# Designing a nanobody against a YpoC-like protein

The target is a YpoC-like domain-containing protein from Bacillaceae, and the sequence used here may be a single domain of it. The binding site spans helices and loops and mixes hydrophobic side chains with several acidic ones.

Target sequence: MDNDKIISDITEKWNARKEHLTSLFRNRDKSAVKVPMDEAIDAFLTFLFVMNGKRRPDKEIFQDDLIGLEYKPINLDERLSFILKKPNQYHSFVQLNELYLELLKLYAKMKIRKYKK

Starting nanobody (VHH): QVQLVESGGGLVQPGGSLRLSCAASGFSISGKSMIWVRQAPGKGPEWIAYIGGGGSTIRDDSTKGRFTISRDNAKNTLYLQMTSLKPEDTALYYCARMSFTNPFGSYRGPGTQVTVSS

Predicted starting complex, target first:
């Protein structure tokens, strides 16, 4: 099991998706942003569970599945719910990017703590 | 078995009020994120109200100030208080458990019809 490799792959794909989504939103192609946004949200959830050393639920993910995660962005339930309401909105993309940045920061912090042990 | 059952719909005149109920069985709504969703004839579904596990709420912009979501944990029941109803509010209304992988929620009931007409 190589959680760091999984997270590295997700991060690399997010950087490419971010550039792609920026172009799509600049061109106001709202129908084309849906699939990349859905894929990015799904990858974010995988990143979240994997960095916490937890198995991602096979079925649906509910708010109470997030309660036991030690490393997660603040107000995650409300922020993800907002993004899912209107994933085609530019503001939803901006919020998702903020969530990815926060998770990357938490991941770096977590790795420093594990290394010191 | 997990079930949500909506009630309280009906025919009402413009400007009227209704309170919709959503009775849950097979799971507790306490501490869970829940939504109300509506679907008007010929349109796609639209979630219009959200209540988080801690009690915070999010409302849809189009219903701002007219619809209030709440719950009674003791009765295991979710509510939608609707006021100042307009013909454009005519829709099938259903409740659901908010899901991060299913955008219109889970455990969706059959819904309750609201018809706003003169």
């Amino acid at each position: 099991m190589d959680n760091d490799k999984i997270i590295s792959d997700i991060t690399e794909k997010w950087n490419a998706r971010k550039e792609h989504l920026t172009s799509l939103f600049r061109n106001r192609d709202k129908s084309a942003v849906k699939v990349p946004m859905d894929e990015a949200i799904d990858a974010f959830l995988t990143f979240l569970f994997v960095m916490n050393g937890k198995r991602r639920p096979d079925k649906e993910i509910f708010q109470d599945d997030l309660i036991g995660l030690e490393y997660k962005p603040i107000n995650l339930d409300e922020r993800l719910s907002f993004i899912l309401k209107k994933p085609n909105q530019y503001h939803s993309f901006v919020q998702l990017n903020e969530l990815y940045l926060e998770l990357l920061k938490l991941y770096a912090k977590m790795k420093i703590r594990k290394y010191k042990k | 078995q997990v079930q949500l059952v909506e009630s309280g719909g009906g025919l009402v005149q413009p400007g009227g009020s209704l309170r919709l109920s959503c009775a849950a069985s097979g799971f507790s709504i306490s501490g869970k994120s829940m939504i109300w969703v509506r679907q008007a004839p010929g349109k796609g579904p639209e979630w219009i109200a959200y209540i988080g596990g801690g009690g915070s709420t999010i409302r849809d912009d189009s219903t701002k100030g007219r619809f209030t979501i709440s719950r009674d944990n003791a009765k295991n029941t979710l509510y939608l208080q609707m006021t100042s109803l307009k013909p454009e509010d005519t829709a099938l209304y259903y409740c659901a458990r908010m899901s991060f992988t299913n955008p219109f929620g889970s455990y969706r009931g059959p819904g309750t019809q609201v018809t706003v007409s003169s």

All structures and binding outcomes below are computed predictions, not laboratory measurements. Residues are numbered sequentially along each chain, without an antibody numbering scheme.

At the start, binder Phe100 in CDR3 lies among target residues that include Ile61, Phe62, Leu66, Leu80 and Leu84. CDR1 and CDR2 hydrogen-bond to target Asp77 and Glu78, while the framework meets target Lys85. Each variant changes the working design, meaning the best binder so far, and is compared with it.

## 1. p.Tyr50Phe and p.Gly54Lys

This variant is predicted to perform on par with the starting design. Removing the hydroxyl at CDR2 position 50 trades a hydrogen bond to target Asp77 for wider ring packing across target Asp77, Glu78 and Ser81. These effects may cancel. Binder position 54 makes no lasting contact either way. Neither change is kept.

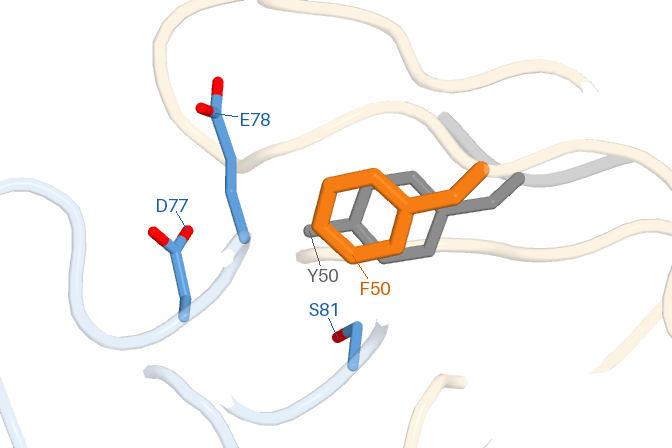
The change p.Tyr50Phe beside target Asp77, Glu78 and Ser81, with the old side chain gray, the new one orange and target residues blue. Dashes in these pictures mark polar contacts in a single prediction; the text goes by what most predictions agree on, which may be fewer bonds.

## 2. p.Gly52Lys and p.Thr101Val

As far as predicted binding goes, this pair is neutral. Lys52 in CDR2 adds a salt bridge to target Glu78. In CDR3, Val101 rests against target Glu60 and Ile61 but lacks the hydroxyl that bonded to the Ile61 backbone. Three hydrogen bonds elsewhere also disappear, perhaps offsetting the new bridge. The starting design stays.

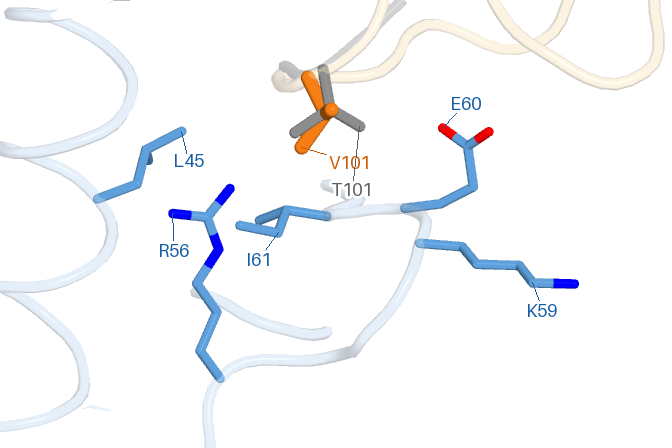
The change p.Thr101Val with target Leu45, Arg56, Lys59, Glu60 and Ile61.

## 3. p.Phe100Ile

Given p.Phe100Ile, modelled binding drops. Isoleucine keeps the backbone hydrogen bond to target Ile61 and most of the same neighbours, gaining target Leu45 and losing Asp77. A smaller, branched side chain probably fills this hydrophobic pocket less well than a flat ring, despite new contacts elsewhere in CDR3. The binder retains Phe100.

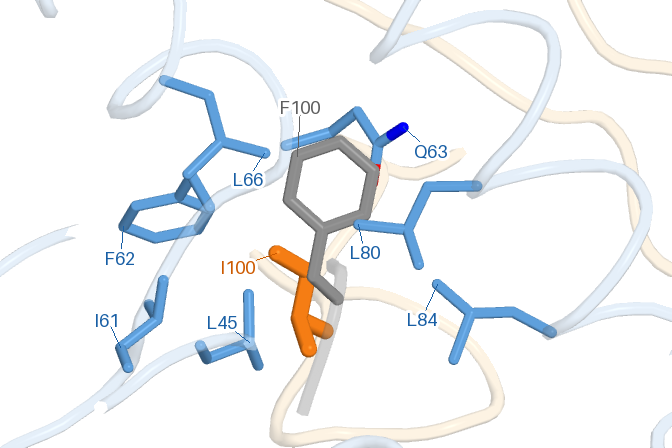
The change p.Phe100Ile among target Leu45, Ile61, Phe62, Gln63, Leu66, Leu80 and Leu84.

## 4. p.Gly53Ala and p.Met98Phe

Computed affinity following these changes is maintained. Ala53 in CDR2 settles against target Gln63. In CDR3, Phe98 touches target Ser81 but misses Leu84, which methionine reached. Binder Tyr50 meanwhile moves its hydrogen bond from target Asp77 to Ser81. The gains and losses seem to balance, and the pair is set aside.

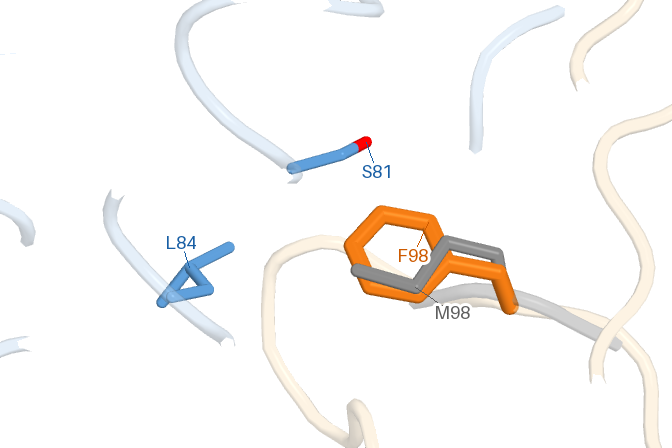
The change p.Met98Phe with target Ser81 and Leu84.

## 5. p.Lys32Arg, p.Tyr50Phe, p.Ser56Thr and p.Gly105Ser

The predicted effect on binding is favorable. Arg32 in CDR1 forms a salt bridge with target Asp64, which lysine only grazed. Binder Phe50 and Thr56 give up hydrogen bonds in favor of packing, the first across target Asp77, Glu78 and Ser81, the second on Glu78. Ser105 in CDR3 just brushes target Glu60 and Phe62.

This comparison cannot divide the credit among the four changes. All enter the working design.

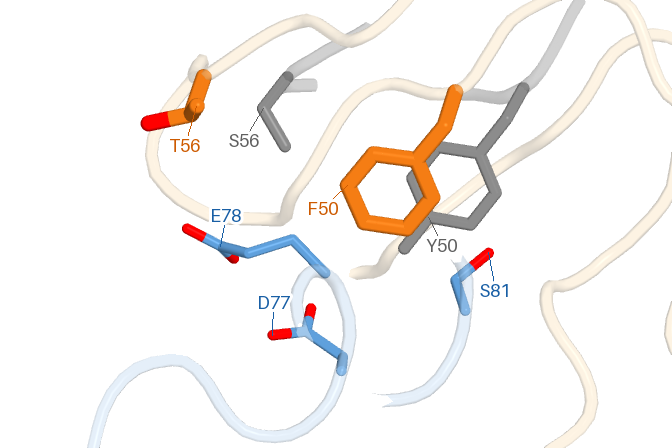
The changes p.Tyr50Phe and p.Ser56Thr beside target Asp77, Glu78 and Ser81.

## 6. p.Met98Ser and p.Ser105Lys

With these changes applied, binding is expected to be greatly reduced. No reliable bound arrangement emerges, so the new contacts are unknown. Binder Met98 lay against target Asp77 and Ser81, and a small polar serine may leave a gap there, but lysine at the peripheral position 105 could also contribute. Both are discarded.

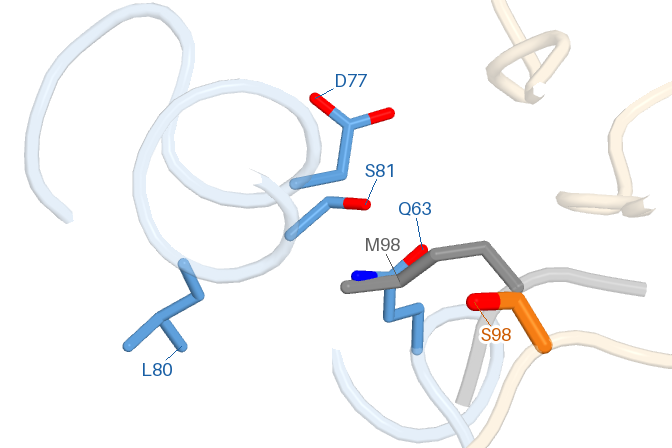
The change p.Met98Ser with target Gln63, Asp77, Leu80 and Ser81.

## 7. p.Phe50Tyr

This reversion is predicted to perform worse than the working design. Binder Tyr50 still meets target Glu78 and Ser81, but loses the packing on Asp77 without recovering its original hydrogen bond. Phe50 stays. Since the opposite swap was part of a neutral pair in variant 1, its advantage probably depends on the surrounding residues.

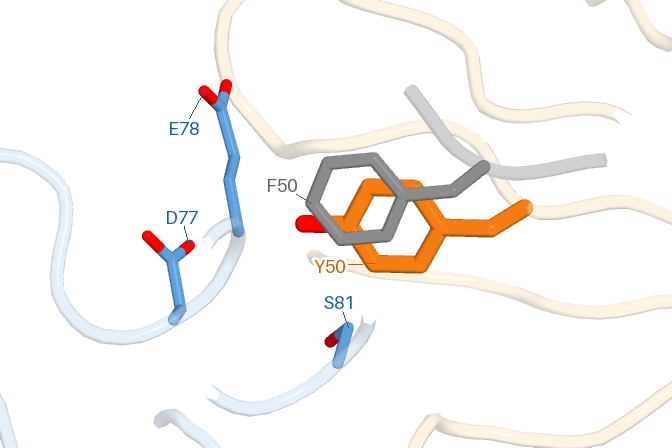
The change p.Phe50Tyr beside target Asp77, Glu78 and Ser81.

## 8. p.Ser28Thr and p.Phe50Tyr

For modelled binding, this combination is detrimental. CDR1 position 28 has no stable contact before or after, while the ring at binder position 50 loses target Asp77 and Glu78 and keeps only Ser81. Variant 7 suggests that tyrosine is enough to explain the decline. Neither change is adopted.

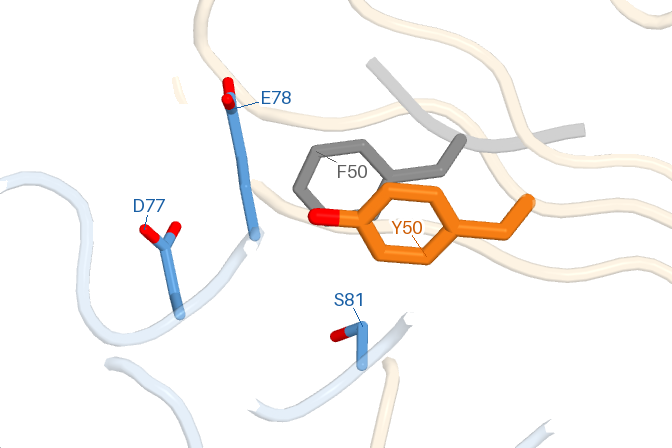
The change p.Phe50Tyr in this variant, with target Asp77, Glu78 and Ser81.

## 9. p.Tyr107Gly

Predicted binding stays level with p.Tyr107Gly. The tyrosine at the end of CDR3 leaned on target Phe62, whereas glycine hardly reaches it. The large ring therefore appears dispensable, although removing the whole side chain brings no gain. The working design is unchanged.

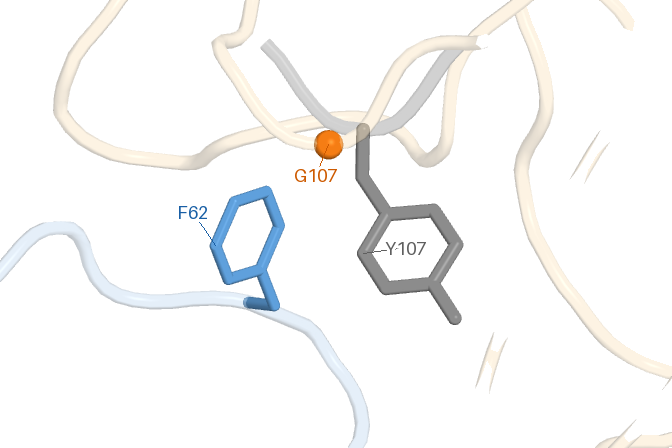
The change p.Tyr107Gly next to target Phe62.

## 10. p.Phe50Tyr, p.Thr56Lys, p.Ile58Tyr and p.Thr101Leu

Relative to the working design, computed affinity decreases. Binder Leu101 spreads over target Leu45, Arg56, Lys59, Glu60 and Ile61 but sacrifices the hydrogen bond to the Ile61 backbone. Binder Tyr50 bonds to target Ser81 and leaves Asp77 and Glu78. In CDR2, Lys56 contacts target Glu78 and Tyr58 skims it, much as their predecessors did.

The set includes a reversion that is unfavorable alone, so leucine cannot be judged separately. All four are dropped.

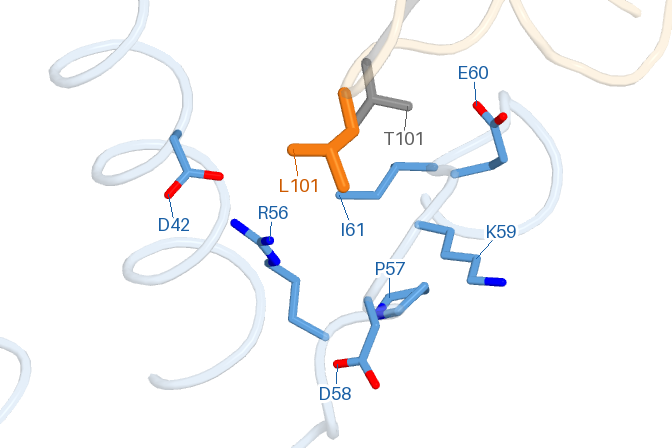
The change p.Thr101Leu with target Asp42 and the stretch from Arg56 to Ile61.

## 11. p.Ile58Asn and p.Asn102Ser

The prediction for this pair is unfavorable. Binder position 58, formerly just touching target Glu78, gains a hydrogen bond to target Ser81. The shorter Ser102 in CDR3 loses contact with target Glu60, and packing on target Leu76, Asp77 and Lys85 thins elsewhere. These losses may outweigh the new bonding, and the pair is not kept.

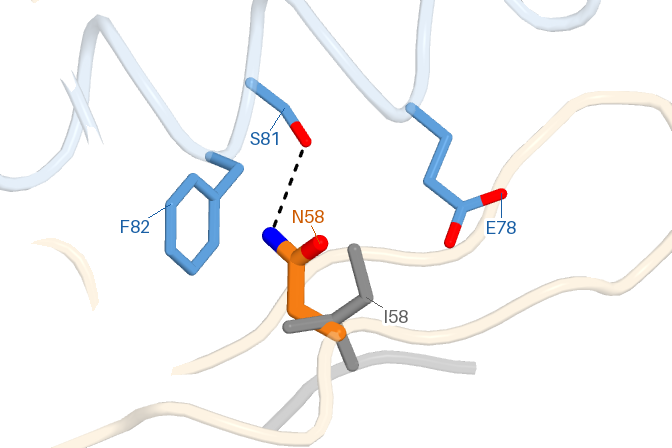
The change p.Ile58Asn with target Glu78, Ser81 and Phe82.

## 12. p.Tyr107Ala

With p.Tyr107Ala applied, binding is predicted to be enhanced. Alanine sits against target Phe62 as tyrosine did, so the contacts alone do not explain the gain. One reading that also fits glycine is that a methyl group preserves useful contact while shedding awkward bulk. Ala107 joins the working design.

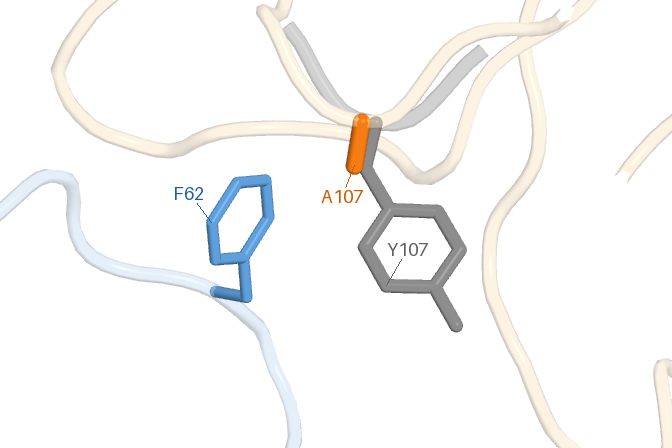
The change p.Tyr107Ala next to target Phe62.

## 13. p.Arg32Asp, p.Phe50Arg, p.Arg97Ile and p.Phe100Ile

This variant is predicted to perform far worse than the working design, and it cannot be placed on the target with confidence. Aspartate replaces the salt-bridge partner of target Asp64 with a like charge. The binder also loses the ring over target Asp77, Glu78 and Ser81, the arginine against target Phe62, and the ring in the pocket. Any of these could contribute, and none is carried forward.

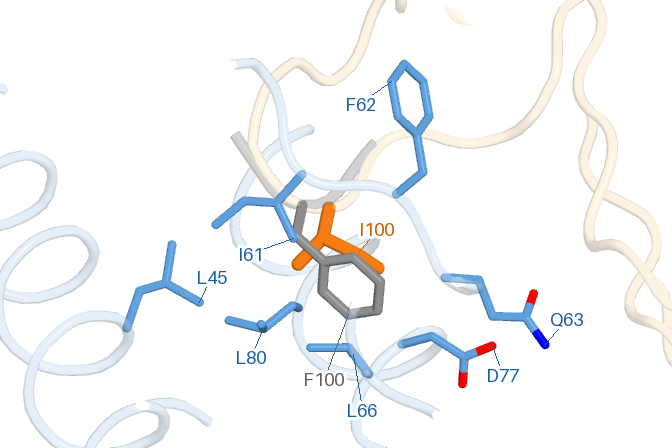
The change p.Phe100Ile with target Leu45, Ile61, Phe62, Gln63, Leu66, Asp77 and Leu80.

## 14. p.Arg32Lys, p.Phe50Tyr, p.Met98Phe and p.Ala107Tyr

As far as computed binding goes, this set is strongly detrimental. Binder Lys32 still bridges to target Asp64, and binder Tyr107 still meets target Phe62. However, binder Tyr50 retains only target Ser81, and position 98 exchanges target Asp77 for Leu84. Undoing the earlier gains at positions 50 and 107 plausibly explains part of the fall. The working design stands.

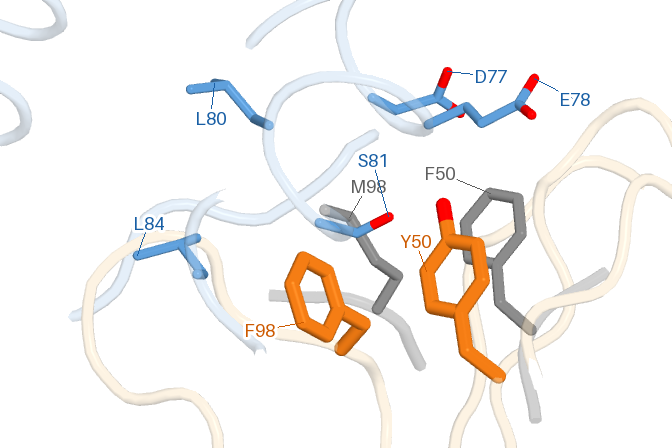
The changes p.Met98Phe and p.Phe50Tyr with target Asp77, Glu78, Leu80, Ser81 and Leu84.

## 15. p.Met98Phe and p.Pro103Lys

Given these two CDR3 changes, modelled binding rises. Phe98 keeps methionine's contacts with target Asp77 and Ser81 and adds Leu80 and Leu84, suitable partners for a hydrophobic ring. Binder position 103 leaves target Leu84 to lie along Lys85 and hydrogen-bond to its backbone. Binder Ser33, Thr56 and Arg59 also gain hydrogen bonds, although binder Asp60 loses its salt bridge to target Lys85.

Both changes are kept. Earlier variants containing Phe98 brought no improvement, so the ring cannot take the credit alone.

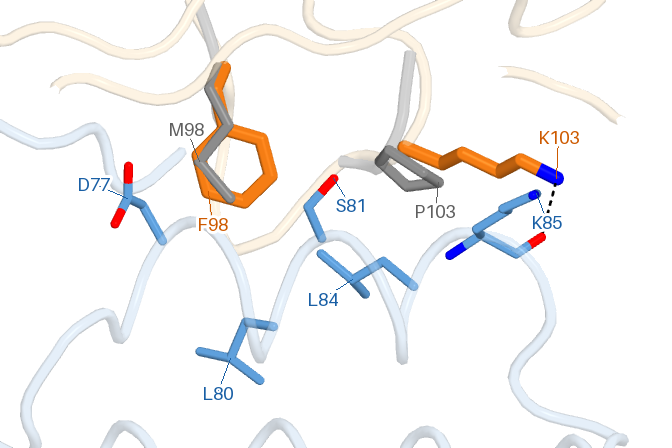
The changes p.Met98Phe and p.Pro103Lys with target Asp77, Leu80, Ser81, Leu84 and Lys85.

## 16. p.Arg32Lys

Predicted affinity following p.Arg32Lys is maintained. Lysine gives up the salt bridge and only grazes target Gln63 and Asp64. Binder Arg97 now pairs with Asp64 instead, which may compensate. Arg32 remains in the working design.

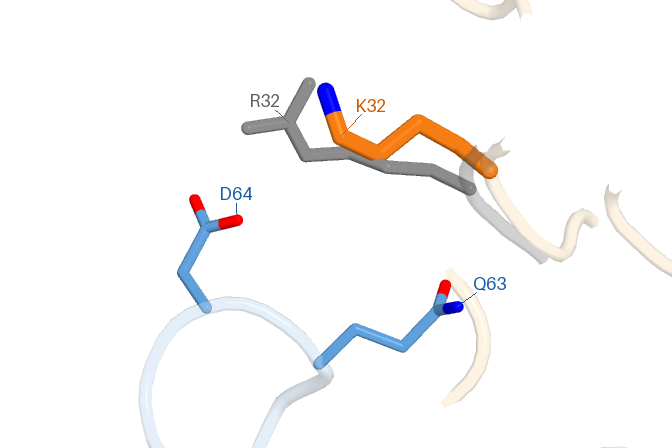
The change p.Arg32Lys near target Gln63 and Asp64.

## The final design

The best design is variant 15, which is predicted to bind far better than the start and has a confidently modelled interface. It carries p.Lys32Arg, p.Tyr50Phe, p.Ser56Thr, p.Met98Phe, p.Pro103Lys, p.Gly105Ser and p.Tyr107Ala.

Final sequence: QVQLVESGGGLVQPGGSLRLSCAASGFSISGRSMIWVRQAPGKGPEWIAFIGGGGTTIRDDSTKGRFTISRDNAKNTLYLQMTSLKPEDTALYYCARFSFTNKFSSARGPGTQVTVSS

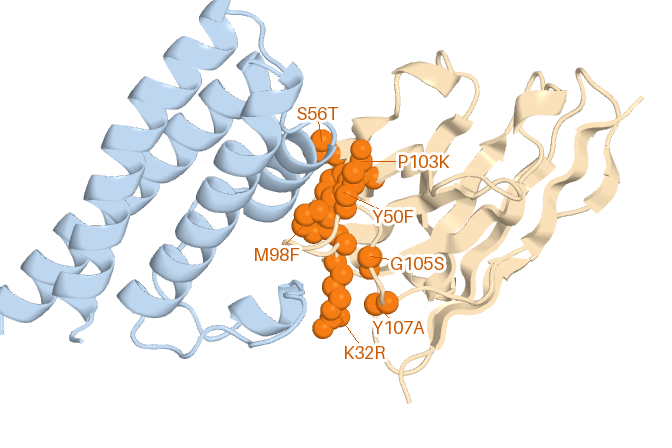
The whole final complex, with the target pale blue, the binder pale orange and side chains that differ from the start as orange spheres.

## What this target wants from a binder

The predictions favor an aromatic core. Binder Phe100 occupies the pocket around target Ile61, Phe62, Leu66 and Leu80, and binder Phe50 covers target Asp77, Glu78 and Ser81. Binder Phe98 and Lys103 are favored as a pair, reaching the target's helical leucines and Lys85 backbone. At binder position 107, a small alanine against target Phe62 is preferred to tyrosine or glycine.

Polar contacts surround this core. Binder Ser33 and Thr56 bond to target Asp77 and Glu78, binder Ser99 and Ser106 to target Glu60, and binder Thr101 to the target Ile61 backbone. Target Asp64 takes a positive partner, apparently from either binder position 32 or 97.

The predictions argue against isoleucine at binder position 100 and, in the improved setting, tyrosine at 50. Serine at 98 or 102, aspartate at 32 and arginine at 50 also warrant caution, although each appears only alongside other changes.